A binder for this site on a STAS domain-containing protein from Pseudomonadota had to cover exposed leucine, isoleucine and tyrosine side chains while accommodating the serines and charged residues around them. Burying hydrocarbon is generally favorable, but a polar group stripped of water needs a new partner.

Target sequence: MLVLPSKLTHDEAPACMRMLQQGLTGQADTSTVVDASALAQFDSSALAVLLECRRESSALGRGFAVKGLSPRLRELAALYGIAGLLPAAP

Starting minibinder, 87 residues: MKRYTVVVHELDDEGIPDVLSKVSFDTLDEVLEYAREAYEKYKNSGKGVGIFIVDFETGRAMVVKFKNGDISLEEIVKKIKETFESN

Folding the sequences together gives this model.
Amino acid sequence: MLVLPSKLTHDEAPACMRMLQQGLTGQADTSTVVDASALAQFDSSALAVLLECRRESSALGRGFAVKGLSPRLRELAALYGIAGLLPAAP
Amino acid sequence: MKRYTVVVHELDDEGIPDVLSKVSFDTLDEVLEYAREAYEKYKNSGKGVGIFIVDFETGRAMVVKFKNGDISLEEIVKKIKETFESN
Repeated sequence: MLVLPSKLTHDEAPACMRMLQQGLTGQADTSTVVDASALAQFDSSALAVLLECRRESSALGRGFAVKGLSPRLRELAALYGIAGLLPAAP
Repeated sequence: MKRYTVVVHELDDEGIPDVLSKVSFDTLDEVLEYAREAYEKYKNSGKGVGIFIVDFETGRAMVVKFKNGDISLEEIVKKIKETFESN
């Protein structure tokens, strides 16, 4: 399971993406789950990071889901037209 | 459905985006033209502005951010091309 930091804005996005990419290569799971429950401070870069993580998971043949996505960030994803790409973890 | 969605947004004091526009296009050339228009329109707005782009065919997404000309249009165009022209 990959864990998002408490702050993920434009300034943190490149480092966060590199951390997630390293986590993906270190796991041999059939499904990627990103835990967003600690994420408190964000902008649209958080959505971009999640989508890139989804794309990389798909390239590895893995499923993708997000745990603990805040209602506000879920609303933003819907407004941006991408909520269907960020399914909730079972 | 259009291949690309482009969202232009301001960054408020709490970092939560306010959407200024959301438009969809089939081609990267249209995306680039829209990004140029957004840059020219908002480069001197006094608030930070972000351009969020998603390519639904490849799953690639990115954000470029600018405030008061702190990044040039040429660099914004370069970043967009680097993200969406490489496969």

The binder faced this largely helical surface with four strands. All structures were computed, and every change in binding described here was a prediction rather than a measurement. Each variant was compared with the parent sequence, the best design up to that point.

## Variant 1: I16S

I16S, on the binder's second strand, was predicted to strengthen binding and was kept. The isoleucine had only grazed target F42 and R72, and serine made no lasting contact, while binder P17 lost its contact with target L76. These changes did not explain the gain.

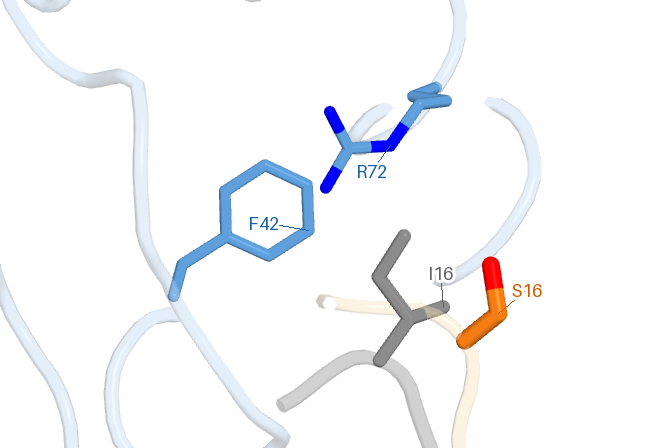
I16S near target F42 and R72, with the old side chain in gray, the new one in orange and target residues in blue. In every panel, a dashed line is a polar contact in that particular model; some don't hold up in repeat predictions, and the text doesn't count them.

## Variant 2: K65R

K65R, on the fourth strand, ranked higher and was carried forward. Both side chains rested against target H10, and binder F52 lost contact with target S44. Arginine's flat guanidinium group may have suited the histidine ring and nearby target D43 better.

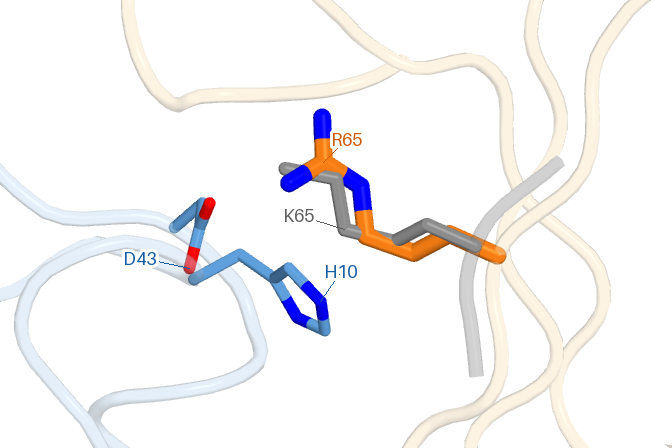
K65R beside target H10 and D43.

## Variant 3: S16Y

S16Y was predicted to weaken binding greatly, so serine stayed. Where serine had brushed target R72, tyrosine lay against both F42 and R72, and binder V19 reached target Y80. The added contacts gave no clear reason for the loss.

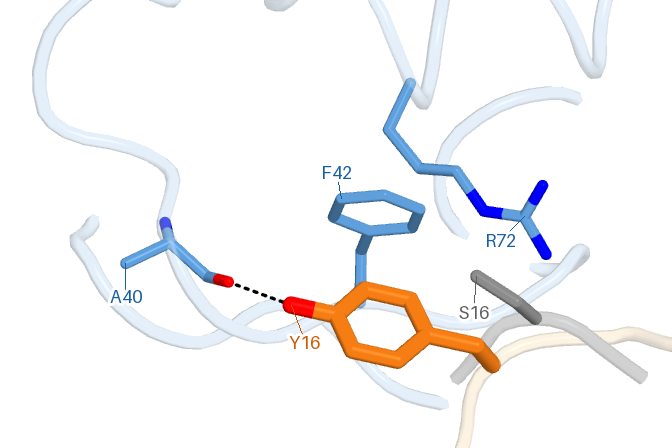
S16Y with target A40, F42 and R72.

## Variant 4: G59T

The fourth-strand swap G59T ranked lower and was dropped. Glycine had skimmed target L51, E52 and R55; threonine met L51, R54 and R55 just as lightly. Binder V54 lost contact with target L51, suggesting that the branched side chain disturbed nearby packing.

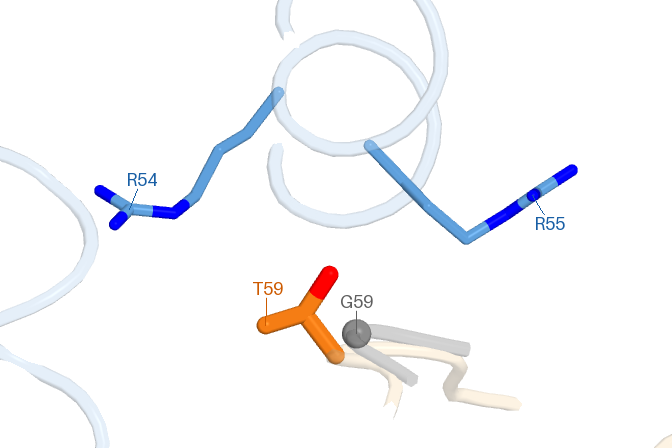
G59T near target R54 and R55.

## Variant 5: V54F

V54F, on the third strand, was predicted to improve binding and entered the parent sequence. Valine had contacted target L51, whereas phenylalanine spanned L51, I82 and L85, and binder F52 also reached L51. The ring probably filled a hydrophobic patch that valine left partly uncovered.

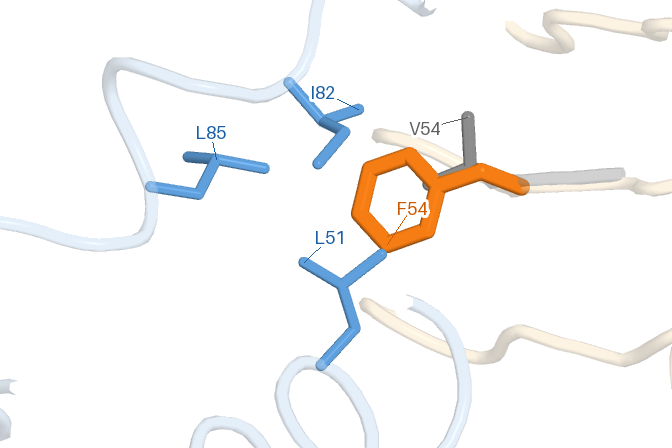
V54F with target L51, I82 and L85.

## Variant 6: F52V

F52V, on the same strand, ranked far lower and was discarded. Phenylalanine had sat among target L47, A48, L51 and Y80. With valine, the binder could not be placed reliably on the target, perhaps because a central hydrophobic anchor was gone.

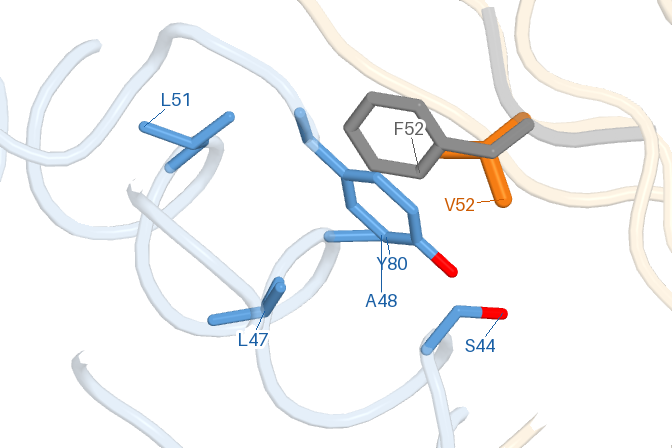
F52V among target S44, L47, A48, L51 and Y80.

## Variant 7: F52S

F52S was predicted to impair binding severely, and F52 stayed. No trustworthy model of the complex emerged. A small, polar serine presumably could not replace the ring against target L47, A48, L51 and Y80.

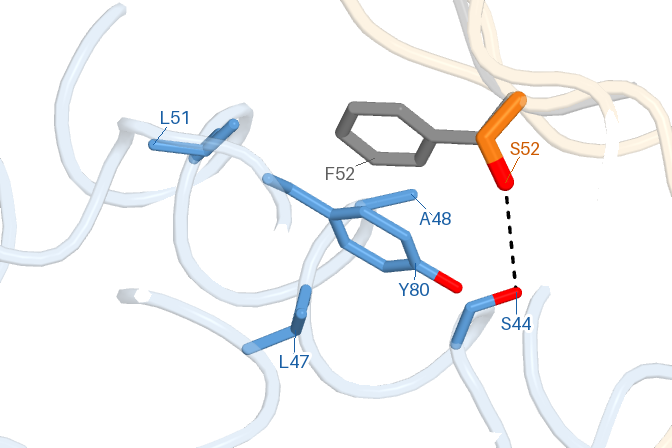
F52S with target S44, L47, A48, L51 and Y80.

## Variant 8: G15M

G15M, on the second strand, left predicted binding essentially unchanged and was not adopted. Glycine had been marginally in touch with target F42, R72 and L76, and methionine settled against R72. That peripheral contact may have only repaid the cost of ordering a flexible side chain.

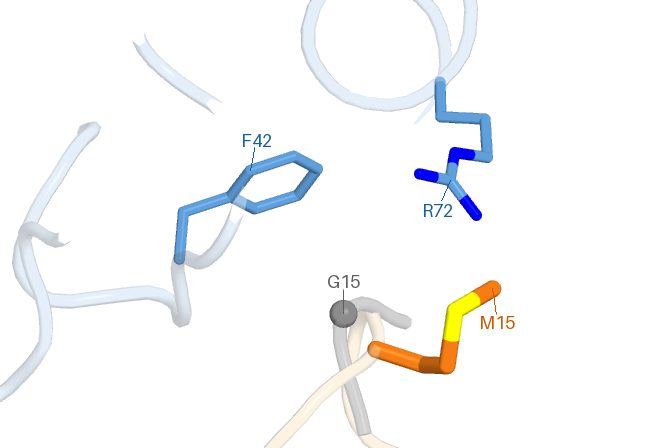
G15M near target F42 and R72.

## Variant 9: F52L

F52L ranked far below the parent sequence and was rejected. Leucine kept the contact with target Y80 but lost L47, A48 and L51. Binder V19 gained target Y80, while binder F56 lost target I82. Hydrophobicity alone appeared insufficient without an aromatic ring's reach and shape.

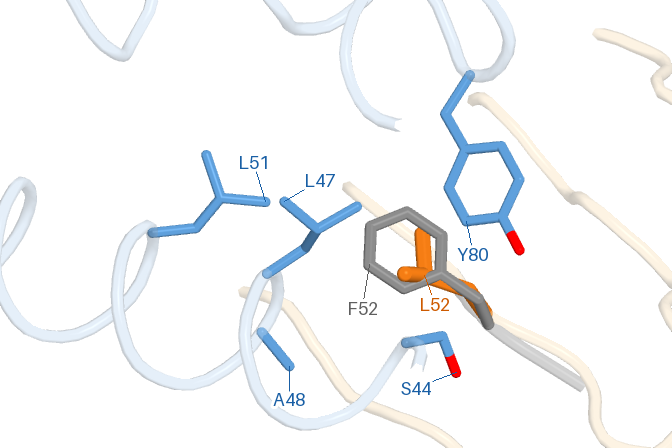
F52L alongside target S44, L47, A48, L51 and Y80.

## Variant 10: H9E and S16Y

Together, H9E and S16Y were predicted to strengthen binding, and both were kept. On the first strand, histidine had touched and hydrogen-bonded to target S44; glutamate bonded to both S44 and Y80, a natural role for a carboxylate among hydroxyls. Tyrosine covered target F42 and R72, where serine had only grazed R72. Binder P17 and V19 gained target D43 and Y80, respectively, while binder F52 lost target L47 and L51 and binder V63 lost target S44.

S16Y alone had ranked far lower on an earlier parent sequence, so its effect may have depended on context or been outweighed here. H9E was never tried alone, and neither swap could take sole credit.

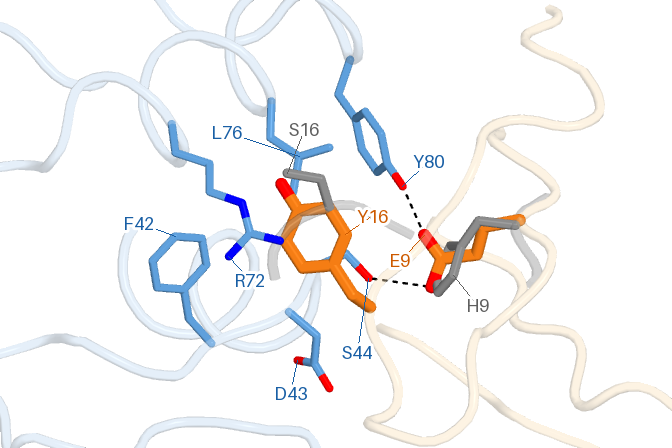
H9E and S16Y with target F42, D43, S44, R72, L76 and Y80.

## Variant 11: V63Y

V63Y, on the fourth strand, was predicted to weaken binding and was set aside. Valine had lightly touched target H10, S44, S45 and A48, while tyrosine pressed against H10, D43, S44 and S45. Binder Y16 gained a hydrogen bond to the target A40 backbone, and binder F52 regained target L47 and L51. Covering polar groups without bonding to them may have cost more than these gains returned.

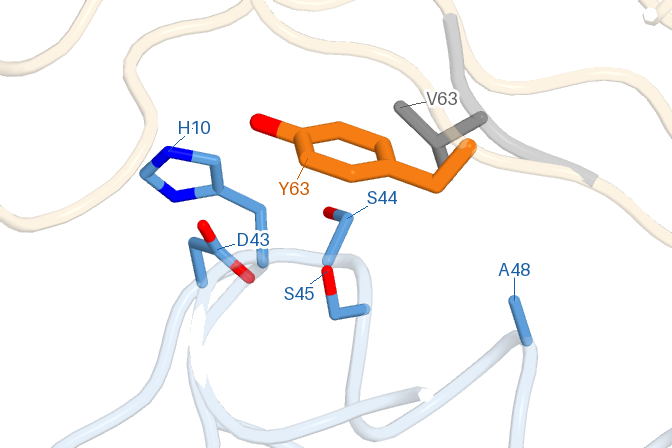
V63Y beside target H10, D43, S44, S45 and A48.

## Variant 12: E9L

With E9L the design ranked far lower, so glutamate remained. Leucine touched target Y80 but could not form the hydrogen bonds to S44 and Y80. Binder P17 also lost target D43, and binder V19 lost Y80. The target hydroxyls apparently needed a polar partner.

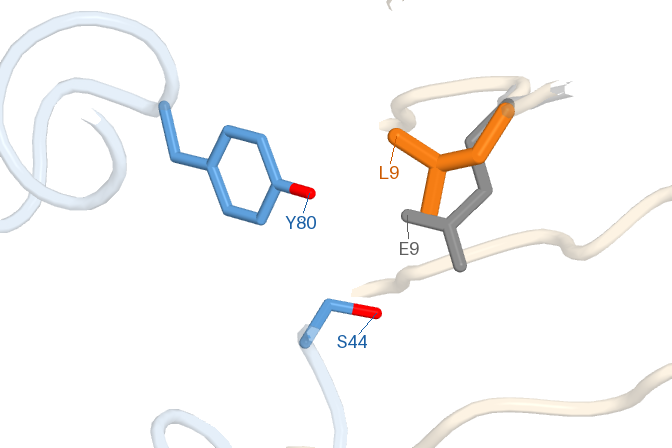
E9L with target S44 and Y80.

## Variant 13: A61R

A61R, on the fourth strand, was predicted to impair binding sharply and was dropped. Alanine had nestled against target A48 and L51, its backbone hydrogen-bonded to E52. Arginine contacted A48 and E52 and bonded to the A48 backbone, but the L51 contact and the bond to E52 disappeared, as did binder R60's salt bridge with E52. Its bulk probably disrupted this close fit, outweighing new contacts from binder Y16 and F52.

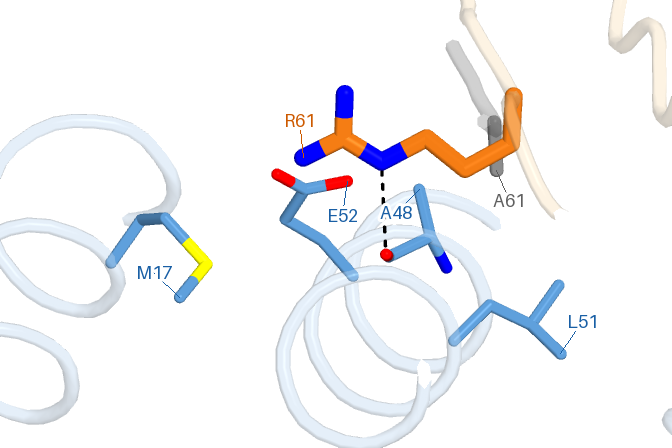
A61R near target M17, A48, L51 and E52.

## Variant 14: F52W

F52W ranked about level with the parent sequence, which kept phenylalanine. That ring had contacted target A48 and Y80; tryptophan touched S44, L47, L51, Y80 and I82 and hydrogen-bonded to the S44 backbone. The site seemed to tolerate a larger aromatic without rewarding it.

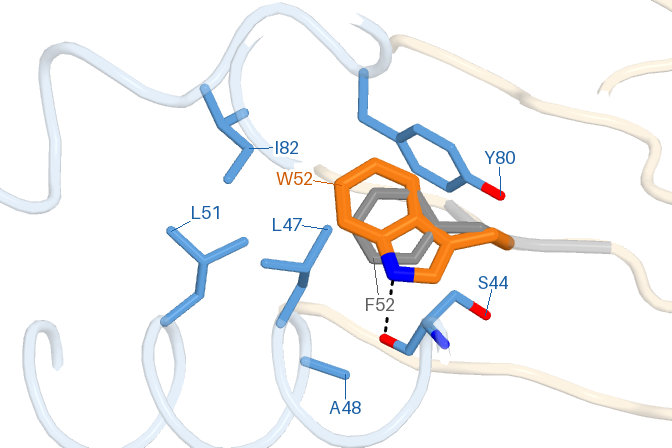
F52W among target S44, L47, A48, L51, Y80 and I82.

## Variant 15: F54V and R65W

F54V combined with R65W was predicted to weaken binding, and neither was retained. Valine held target I82 but gave up L51 and L85. Tryptophan lay against target H10 and D43 and hydrogen-bonded to S45, but lacked the salt bridge that arginine made with D43 in the parent sequence. Either swap could have contributed, although the earlier gain from V54F made its reversal a likely factor.

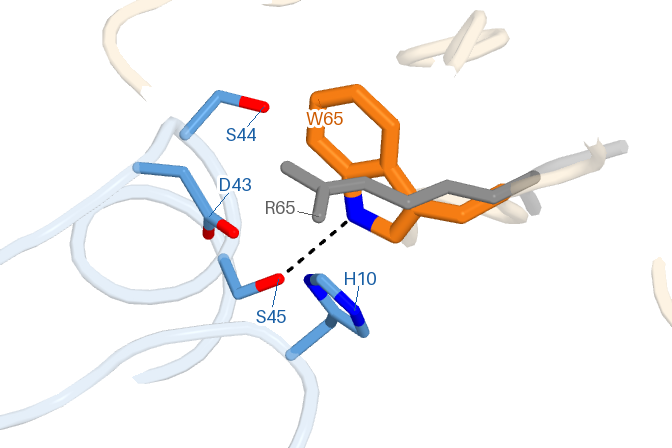
R65W with target H10, D43, S44 and S45.

## Variant 16: V19F and R65S

The pair V19F and R65S ranked far lower and was discarded. On the second strand, valine had contacted target L79 and Y80, whereas phenylalanine met only L79. Serine scarcely reached target H10 and lost the D43 salt bridge. Both losses were plausible causes, and their effects could not be separated.

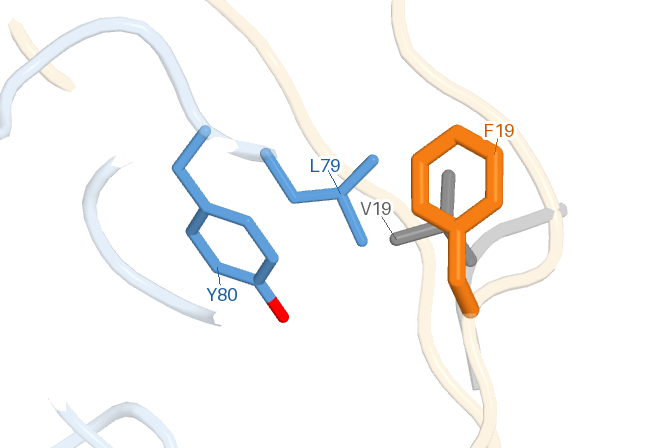
V19F beside target L79 and Y80.

## Final design and target preferences

The best design was variant 10, carrying H9E, I16Y (by way of serine), V54F and K65R. It ranked far higher than the start, with a confidently predicted interface.

Final sequence: MKRYTVVVEELDDEGYPDVLSKVSFDTLDEVLEYAREAYEKYKNSGKGVGIFIFDFETGRAMVVRFKNGDISLEEIVKKIKETFESN

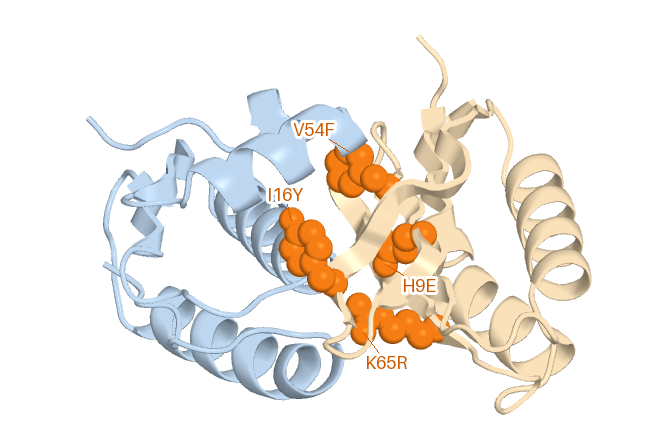
The final complex, with the target in pale blue, the binder in pale orange and side chains that differ from the start as orange spheres.

The predictions favored an aromatic center on the binder: phenylalanine or tryptophan at 52, against target Y80, and phenylalanine at 54, over target L51, I82 and L85. Binder V7, P17, V19 and F56 extended this nonpolar surface, and binder K22 bonded to the target L79 backbone.

Around that center, they favored matched polar partners: glutamate at binder position 9 for target S44 and Y80, and arginine at 65 for target H10 and D43. A small alanine at 61 appeared to let its own backbone and binder R60 engage target E52. Tyrosine at 16 was part of a gain only alongside E9, with F54 already present.

They disfavored smaller, nonaromatic residues at binder position 52, leucine at 9, and the bulkier replacements tried at 59, 61 and 63. Extra contacts alone were a poor guide to predicted binding.